OmpH family outer membrane protein from Flavobacteriales bacterium: minibinder substitutions

Target: OmpH family outer membrane protein, from Flavobacteriales bacterium (possibly one domain of the full protein).

Target sequence: MKQFNLIMVAVLLTLGTALSAQDKFGHLNSQELLQLMPEGAEAEQKLQSLNTQLEERLRVLMGEYQSEVQAFQGLAEDTPATTANDMRDGILDMEKRIQDFQANAEQDLATKQQELLTPMLEKMQKAIEDVGKENGYLYIFDISTGAVVYTGGEDVSQLVKTKLGITG

Starting binder sequence, 74 residues: MKDKWKEVFEFLKRESGKREPDEVFRESLEKFEDEGLTEDELKAAFNFFQREQFIDPNPDPEELANLFLALHGR

This is the structural model for those sequences.
């Protein structure tokens, strides 16, 4: 009789401790968080400013190109071949300059986008880590990757938003 | 040779604004494959068309062909 009671108490204690020691799993969508970060609006404005500056410079180059083409088209029929060829070569050089500028501008925008995005991702990662440590999460999964097919844990999005200072 | 480039610029003008530029260029490679025009020549014409369209949104294909040949022609 006493041995049955001790076993029953031991089983209940073991079961109770198992229930109170549950692992915590969280999840969030990092793409949604990224869109809500105030740095995103600032980054978008900086990218738009760079794009506008590059477009303005391109417009100047295109105006110069147009002027050179118009001068070439306006040449008299008796224009010396050497003169016409020099003007043609100048136009071809301008075409290359415009093509190179467009390629470089595309690269500058991509580089600037990466420069602006990197610190945002670092800040978000830090906030996620802090939420995990402060609230006892074993893992926090990013559902934006598509690798998570079931989200049975806790949505930690609001905790991370608070850590990032996002009010919505 | 002018007639070939006129056809190219007629195609580019017709398809411009209806489709993505990359799609228009890829279709031009197929359409003009048998005309004896190289990919490099078609790319030069495509880039030329985009520059001229930036200046004049309604360019005349015959004038484009004349100018293109004067600048890039053989």
């Amino acid at each position: 009789m006493k041995q049955f009671n001790l076993i029953m108490v031991a089983v209940l204690l073991t079961l109770g401790t198992a229930l109170s020691a549950q692992d915590k799993f969280g999840h969030l969508n990092s793409q949604e968080l990224l869109q809500l970060m105030p740095e995103g609006a600032e980054a978008e404005q900086k990218l738009q400013s760079l794009n506008t500056q590059l477009e303005e410079r391109l417009r100047v180059l295109m105006g110069e190109y147009q002027s050179e083409v118009q001068a070439f088209q306006g040449l008299a029929e008796d224009t010396p071949a050497t003169t016409a060829n020099d003007m043609r070569d100048g136009i071809l050089d301008m075409e290359k300059r415009i093509q190179d500028f467009q390629a470089n501008a595309e690269q500058d925008l991509a580089t600037k986008q990466q420069e602006l995005l990197t610190p945002m991702l670092e800040k978000m990662q830090k906030a996620i880590e802090d939420v995990g440590k402060e609230n006892g999460y074993l893992y926090i999964f990013d559902i934006s990757t598509g690798a998570v097919v079931y989200t049975g844990g806790e949505d930690v999005s609001q905790l991370v938003k608070t850590k990032l200072g996002i009010t919505g | 040779m002018k007639d070939k480039w006129k056809e190219v610029f007629e195609f580019l003008k017709r398809e411009s604004g209806k489709r993505e530029p990359d799609e228009v260029f890829r279709e031009s490679l197929e359409k003009f494959e048998d005309e004896g025009l190289t990919e490099d020549e078609l790319k030069a014409a495509f880039n030329f068309f985009q520059r001229e369209q930036f200046i004049d949104p309604n360019p005349d294909p015959e004038e484009l062909a004349n100018l293109f040949l004067a600048l890039h022609g053989r």

All the structures and binding outcomes described here were computed; none was measured in an experiment.

1. Trial 1 made one substitution in the binder, R to L at position 51. It was predicted to boost binding, and the new sequence became the parent. Position 51 is in the binder's third helix. The original R51 lay against the target's M62, Y65 and E95 and formed a salt bridge with E95. L51 gave up that salt bridge but kept contact with all three residues and added I98. A likely reason for the gain is that a greasy side chain suits M62, Y65 and I98 better than a charged one, by more than the lost charge pairing cost.

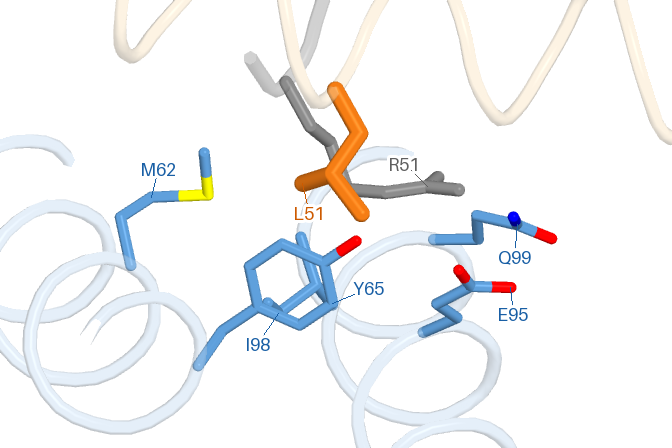
R to L at position 51, with the old side chain in gray, the new one in orange and the target's M62, Y65, E95, I98 and Q99 in blue. The close-ups each come from a single predicted structure, whose polar contacts are dashed; a bond that most other predictions lack is treated as absent in the text.

2. Trial 2 combined two substitutions in the third helix, L to I at position 51 and I to L at position 55. The pair ranked better than the parent sequence and replaced it. Both changes swap one greasy side chain for another of the same size but different shape. I51 touched the same target residues as L51 had: M62, Y65, E95 and I98. L55 likewise kept the contacts of I55 with M62, Y65 and Q66. The contact lists therefore don't explain the gain. A better fit of the branched shapes is possible, but the two changes were not tested apart, so neither can be credited.

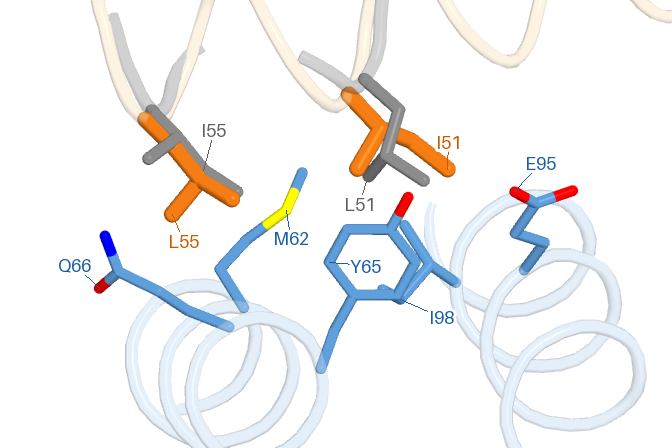
L to I at position 51 and I to L at position 55, beside the target's M62, Y65, Q66, E95 and I98.

3. Trial 3 substituted L to I at position 71, in the fourth helix. Predicted affinity was essentially unchanged, so the parent sequence stayed. In the parent, L71 rested on the target's F72 and I91, while its backbone hydrogen-bonded to R88. I71 kept the backbone bond and the contact with I91, but touched L92 instead of F72. One greasy contact was exchanged for another, which probably accounts for the level result.

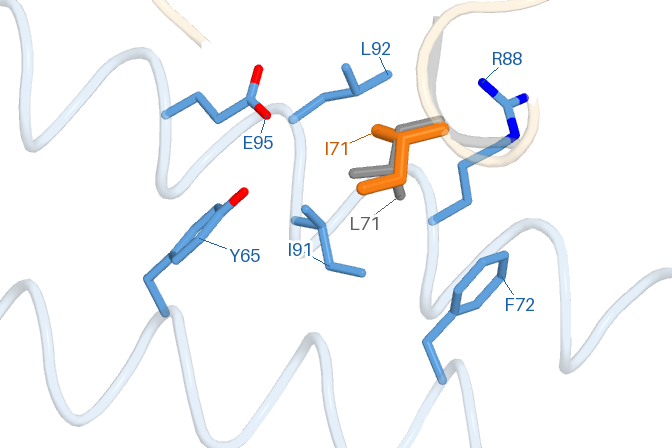
L to I at position 71, with the target's Y65, F72, R88, I91, L92 and E95.

4. Trial 4 substituted R to E at position 14, in the first helix. The modelled interaction was about as strong as before, and the parent sequence was kept. Neither R14 nor E14 had any lasting contact with the target. The change reverses a charge, but the position seems too far from the interface for that to matter much.

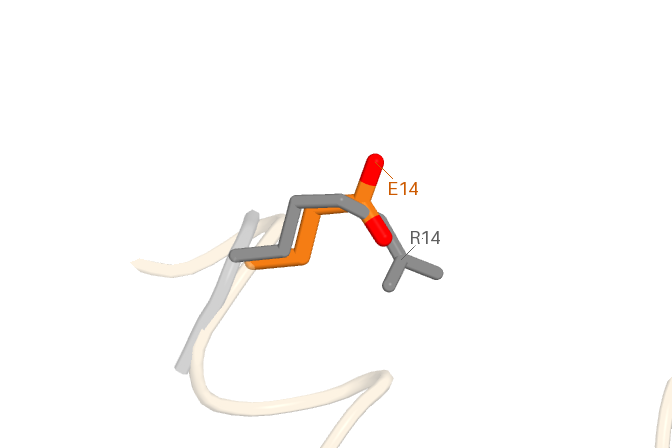
R to E at position 14, where no target residue is close enough to be drawn.

5. Trial 5 paired E to N at position 52 with L to I at position 71. The double variant ranked level with the parent sequence, which was retained. E52, in the third helix, had hydrogen-bonded to the target's Y65; the shorter N52 made only slight contact with it. At position 71, isoleucine touched I91 and L92, but the contact with F72 and the backbone bond to R88 were gone. Elsewhere, the side chain of the binder's N47 gained a hydrogen bond to the backbone of the target's E95. That new bond may have offset some of the losses.

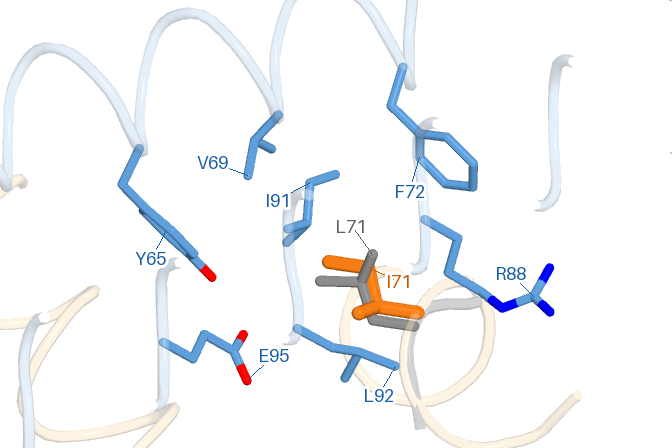
L to I at position 71, with the target's Y65, V69, F72, R88, I91, L92 and E95.

6. Trial 6 made the substitution E to N at position 52 alone. It left predicted affinity about where it was, and the parent sequence carried on. As in the previous trial, N52 largely lost touch with the target's Y65, while N47 gained its side-chain hydrogen bond to the backbone of E95. One polar contact was traded for another nearby, a plausible reason for the lack of change. The result also suggests that a negative charge at position 52 is not essential.

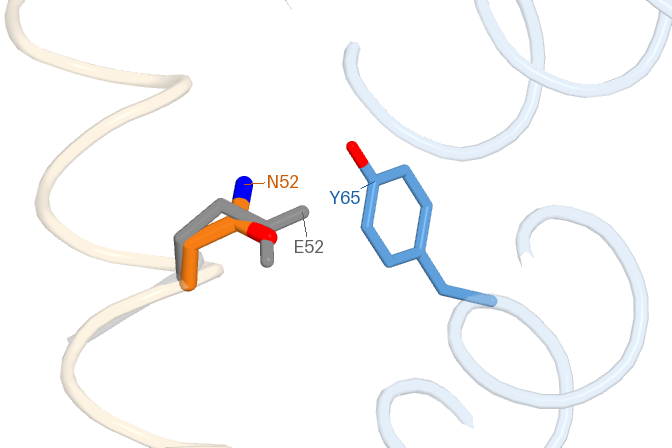
E to N at position 52, with the target's Y65.

7. Trial 7 brought together F to L at position 48 and I to V at position 51, both in the third helix. The modelled interaction became far weaker, and the parent sequence was kept. In the parent, F48 made light contact with the target's Y65 and E95, while I51 lay firmly against M62, Y65, E95 and I98. The variant's placement on the target could not be predicted reliably, so its contacts can't be compared. Both substitutions remove bulk, which may have weakened the greasy contact here, but the trial doesn't show which one did the harm.

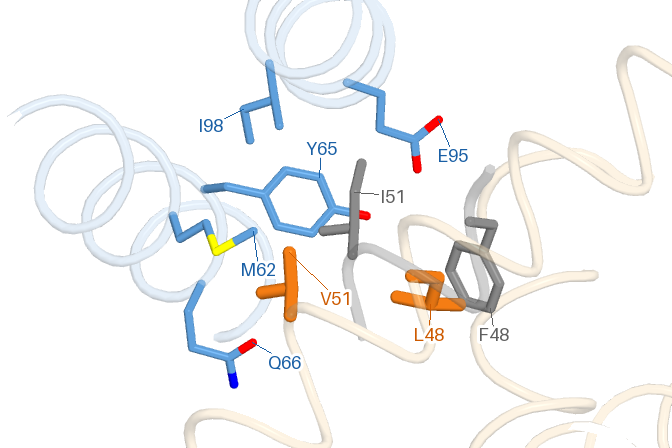
I to V at position 51 and F to L at position 48, with the target's M62, Y65, Q66, E95 and I98.

8. Trial 8 returned to position 71 with the substitution L to V. It was expected to leave affinity much the same, and the parent sequence remained in place. V71 kept the contacts with the target's F72 and I91, added L92, and retained the backbone hydrogen bond to R88. Valine is smaller than leucine but just as greasy, which is probably why it was tolerated.

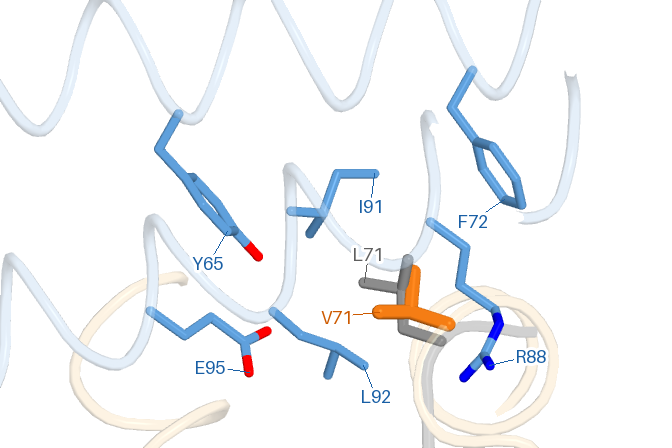
L to V at position 71, with the target's Y65, F72, R88, I91, L92 and E95.

9. Trial 9 substituted R to S at position 74, in the loop at the very end of the binder. Predicted affinity neither rose nor fell appreciably, and the parent sequence was kept. R74 sat near the target's R88, so two positive charges faced each other. S74 removed that clash of charge but made no lasting contact of its own. The repulsion was probably too weak to matter much.

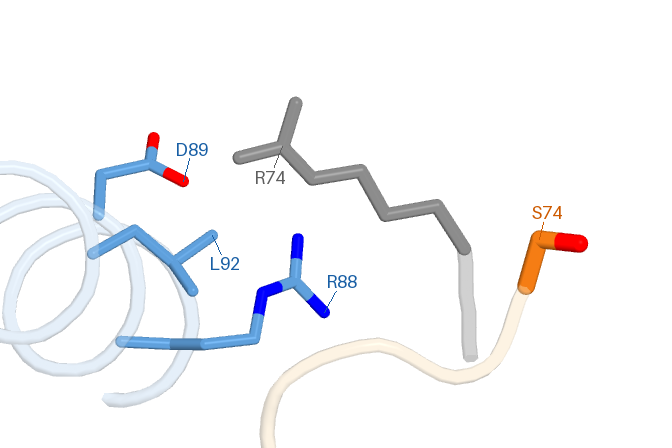
R to S at position 74, with the target's R88, D89 and L92.

10. Trial 10 introduced two histidines, E to H at position 52 and L to H at position 67. The pair was predicted to diminish binding severely, and the parent sequence stayed. H52 kept the hydrogen bond to the target's Y65 and also lay against its ring. At position 67, in the fourth helix, leucine had touched V69 and Q73; histidine lost V69 and formed a hydrogen bond to Q73. Losing a greasy contact at position 67 may be part of the cause, but the two substitutions were never separated.

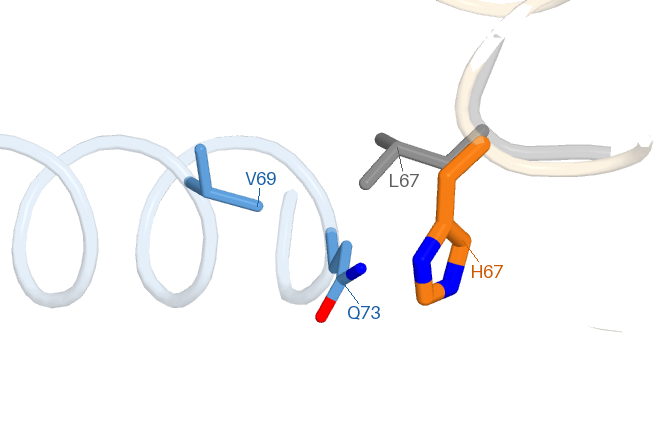
L to H at position 67, with the target's V69 and Q73.

11. Trial 11 substituted A to G at position 70, in the fourth helix. The variant ranked worse than the parent sequence, which was therefore kept. Both A70 and G70 made only slight contact with the target's F72 and R88, so the contacts don't explain the drop. Glycine makes helices more flexible, and a less steady fourth helix is one possible cause.

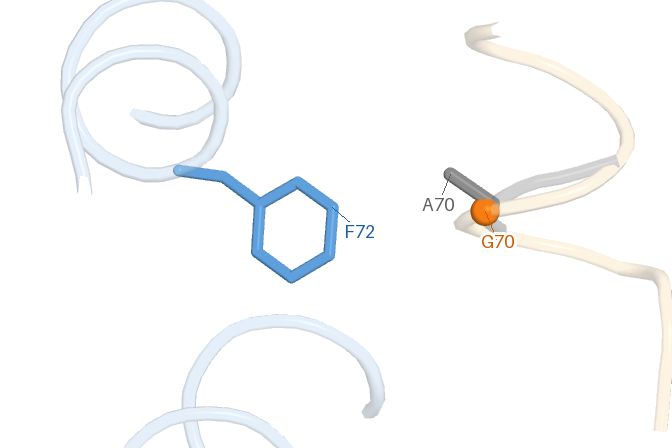
A to G at position 70, with the target's F72.

12. Trial 12 tested the opposite change in size at the same position, A to L at position 70. Binding was predicted to be about equal to that of the parent sequence, which was not replaced. L70 lay more fully against the target's F72 than A70 had, while the slight contact with R88 disappeared. The extra greasy contact evidently brought no clear predicted benefit, and the contacts don't show why.

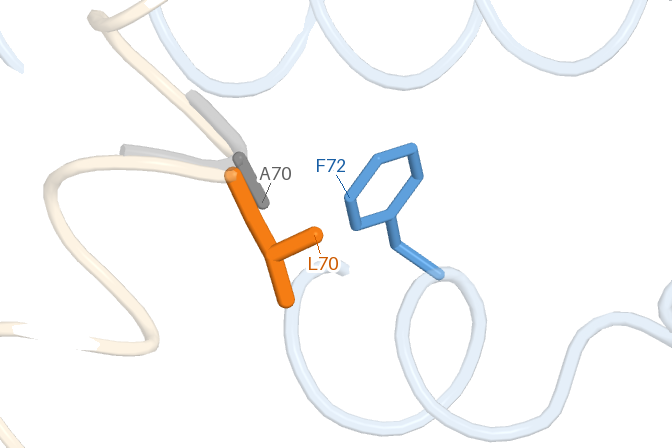
A to L at position 70, with the target's F72.

13. Trial 13 joined E to Y at position 52 with L to F at position 71. Predicted affinity fell, and the parent sequence was retained. Y52 had no lasting contact with the target, so the hydrogen bond to Y65 was lost. F71 held on to F72, I91 and the backbone bond to R88, and also reached V69. Meanwhile, the binder's L55 lost its contact with M62, and L67 lost V69. The larger aromatic side chains may have disturbed these neighbors, though the trial can't say which substitution was responsible.

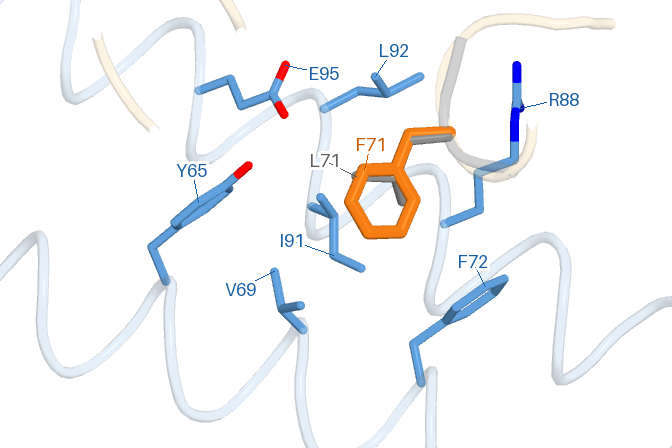
L to F at position 71, with the target's Y65, V69, F72, R88, I91, L92 and E95.

14. Trial 14 combined E to Q at position 52 with F to Y at position 54, both in the third helix. The modelled interaction got stronger, and this sequence became the new parent. Q52 kept the hydrogen bond to the target's Y65 without the negative charge of E52. F54 had rested on M62; Y54 did the same and also touched L58. The added contact at position 54 may have helped, but the two effects can't be separated.

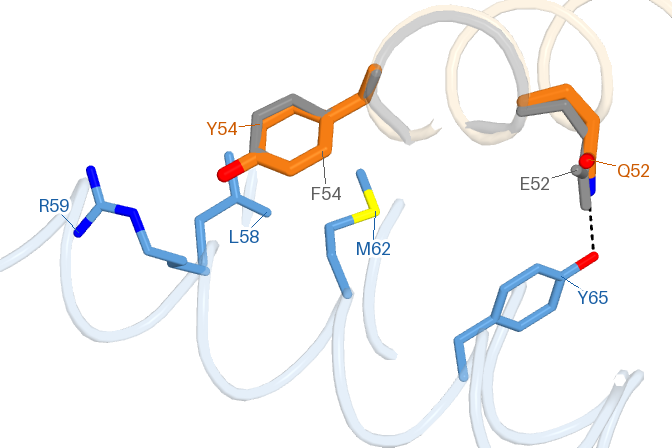
F to Y at position 54 and E to Q at position 52, with the target's L58, R59, M62 and Y65.

15. Trial 15 put a charge at position 71 with the substitution L to E. It was expected to reduce affinity, and the parent sequence stayed as it was. E71 kept contact with the target's I91 and gained a hydrogen bond to Y65, but lost F72 and the backbone bond to R88. It also came close to E95, which carries the same negative charge. A charged side chain in a largely greasy spot, near a like charge, is a reasonable explanation.

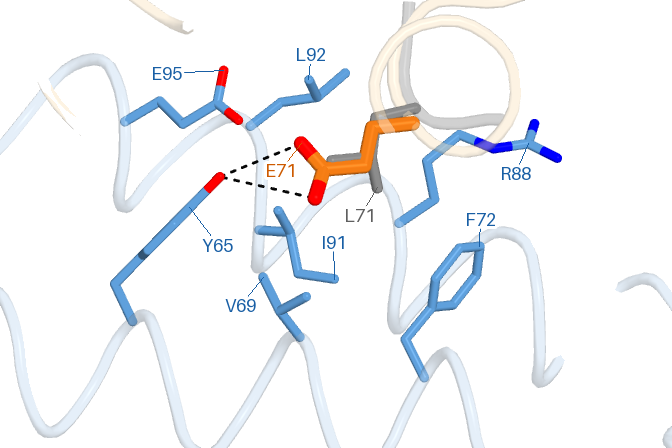
L to E at position 71, with the target's Y65, V69, F72, R88, I91, L92 and E95.

16. Trial 16 paired Q to F at position 52 with L to D at position 71. The variant ranked far worse, leaving the parent sequence in place. Before the change, Q52 hydrogen-bonded to the target's Y65, and L71 lay against F72 and I91 with its backbone bonded to R88. No reliable placement was predicted for the variant, so its new contacts are unknown. A short, charged side chain in the greasy spot at position 71 may have contributed, but the share due to F52 is unknown.

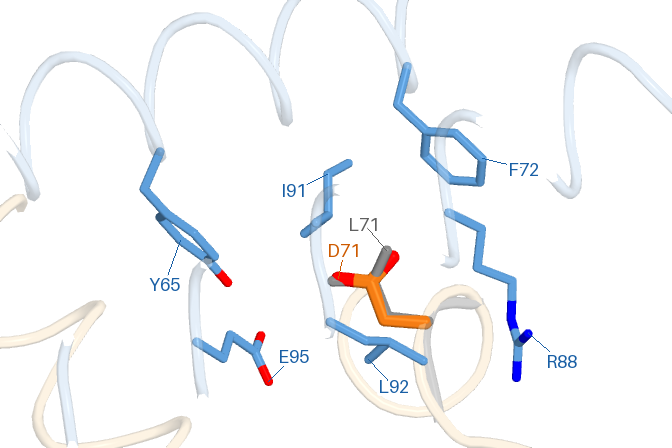
L to D at position 71, with the variant laid onto the earlier design's pose beside the target's Y65, F72, R88, I91, L92 and E95.

17. Trial 17 made the substitutions I to E at position 51 and H to K at position 72. Together they were predicted to weaken binding greatly, and the parent sequence was kept. E51 lost M62, Y65 and I98; it stayed against the target's E95, a like charge, and hydrogen-bonded to Q99. In the fourth helix, K72 kept the contact with L92 and replaced H72's hydrogen bond to E95 with a salt bridge. The contacts point to position 51 as the likelier source of the loss, although neither change was tested alone.

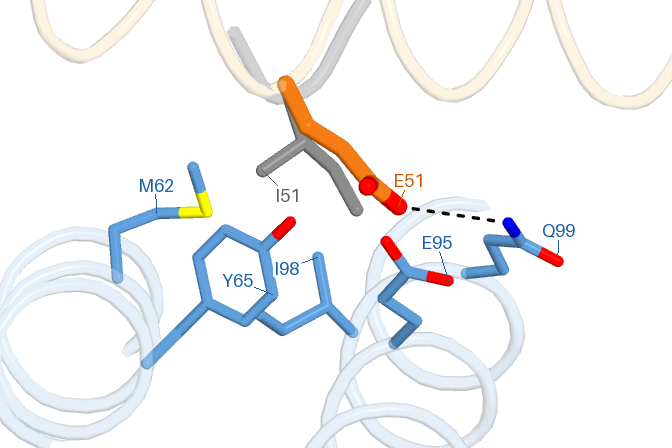
I to E at position 51, with the target's M62, Y65, E95, I98 and Q99.

18. Trial 18 combined I to T at position 51 with L to F at position 71. Predicted affinity dropped, and the parent sequence was not replaced. T51 kept the target's M62 and Y65 but lost E95 and I98. F71 touched V69, F72, R88 and I91, but its backbone bond to R88 was gone, and the binder's L67 again lost V69. The smaller, more polar threonine may have weakened the greasy contact at position 51, but the pair leaves the cause open.

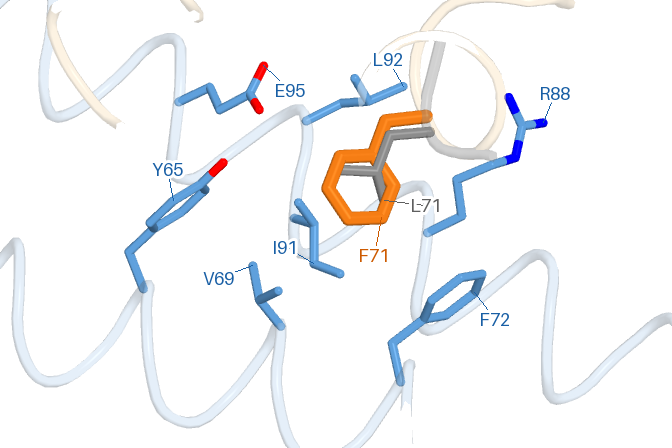
L to F at position 71, with the target's Y65, V69, F72, R88, I91, L92 and E95.

The best sequence overall was the one from trial 14. It differs from the starting binder by R to I at position 51, E to Q at position 52, F to Y at position 54 and I to L at position 55, and it is predicted to bind far better than the start.

Final binder sequence: MKDKWKEVFEFLKRESGKREPDEVFRESLEKFEDEGLTEDELKAAFNFFQIQQYLDPNPDPEELANLFLALHGR

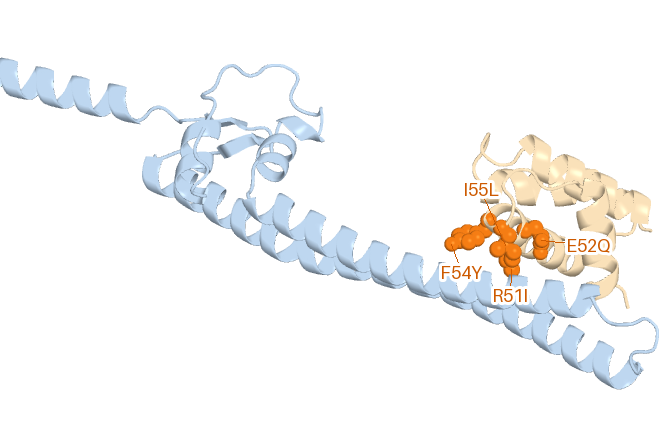
The whole final complex, with the target in pale blue, the binder in pale orange and the side chains that differ from the start as orange spheres.

What this target wants from a binder

The predictions favor two neighboring helices that present mostly greasy side chains to the target's helical surface, with a few polar contacts among them. Position 51 matters most clearly. It calls for leucine or isoleucine against M62, Y65 and I98, and leucine alone improved on arginine. Valine, threonine and glutamate there all appeared in losing pairs, so they are best avoided, though their individual costs are unknown.

Nearby, leucine at position 55 and tyrosine at position 54 belong to the best design, but each arrived with a partner. Position 52 suits a polar side chain: glutamine keeps the bond to Y65, and asparagine was tolerated in place of glutamate. Tyrosine, histidine and phenylalanine there occurred only in losing pairs.

On the fourth helix, position 71 favors a medium-sized greasy residue. Leucine, isoleucine and valine were about equal, while glutamate was worse by itself. Aspartate and phenylalanine are doubtful, having been tried only in losing combinations. Leucine at position 67 is worth keeping for its contact with V69, although the evidence against histidine is shared with another change. Position 70 accepts alanine or leucine but not glycine. Histidine at position 72 touches L92 and E95, and lysine there remains unresolved.

Positions 14 and 74 tolerated the changes tried and offer little predicted leverage. In general, the predictions favor keeping negative charge away from E95 and filling the greasy contacts without forcing in extra bulk.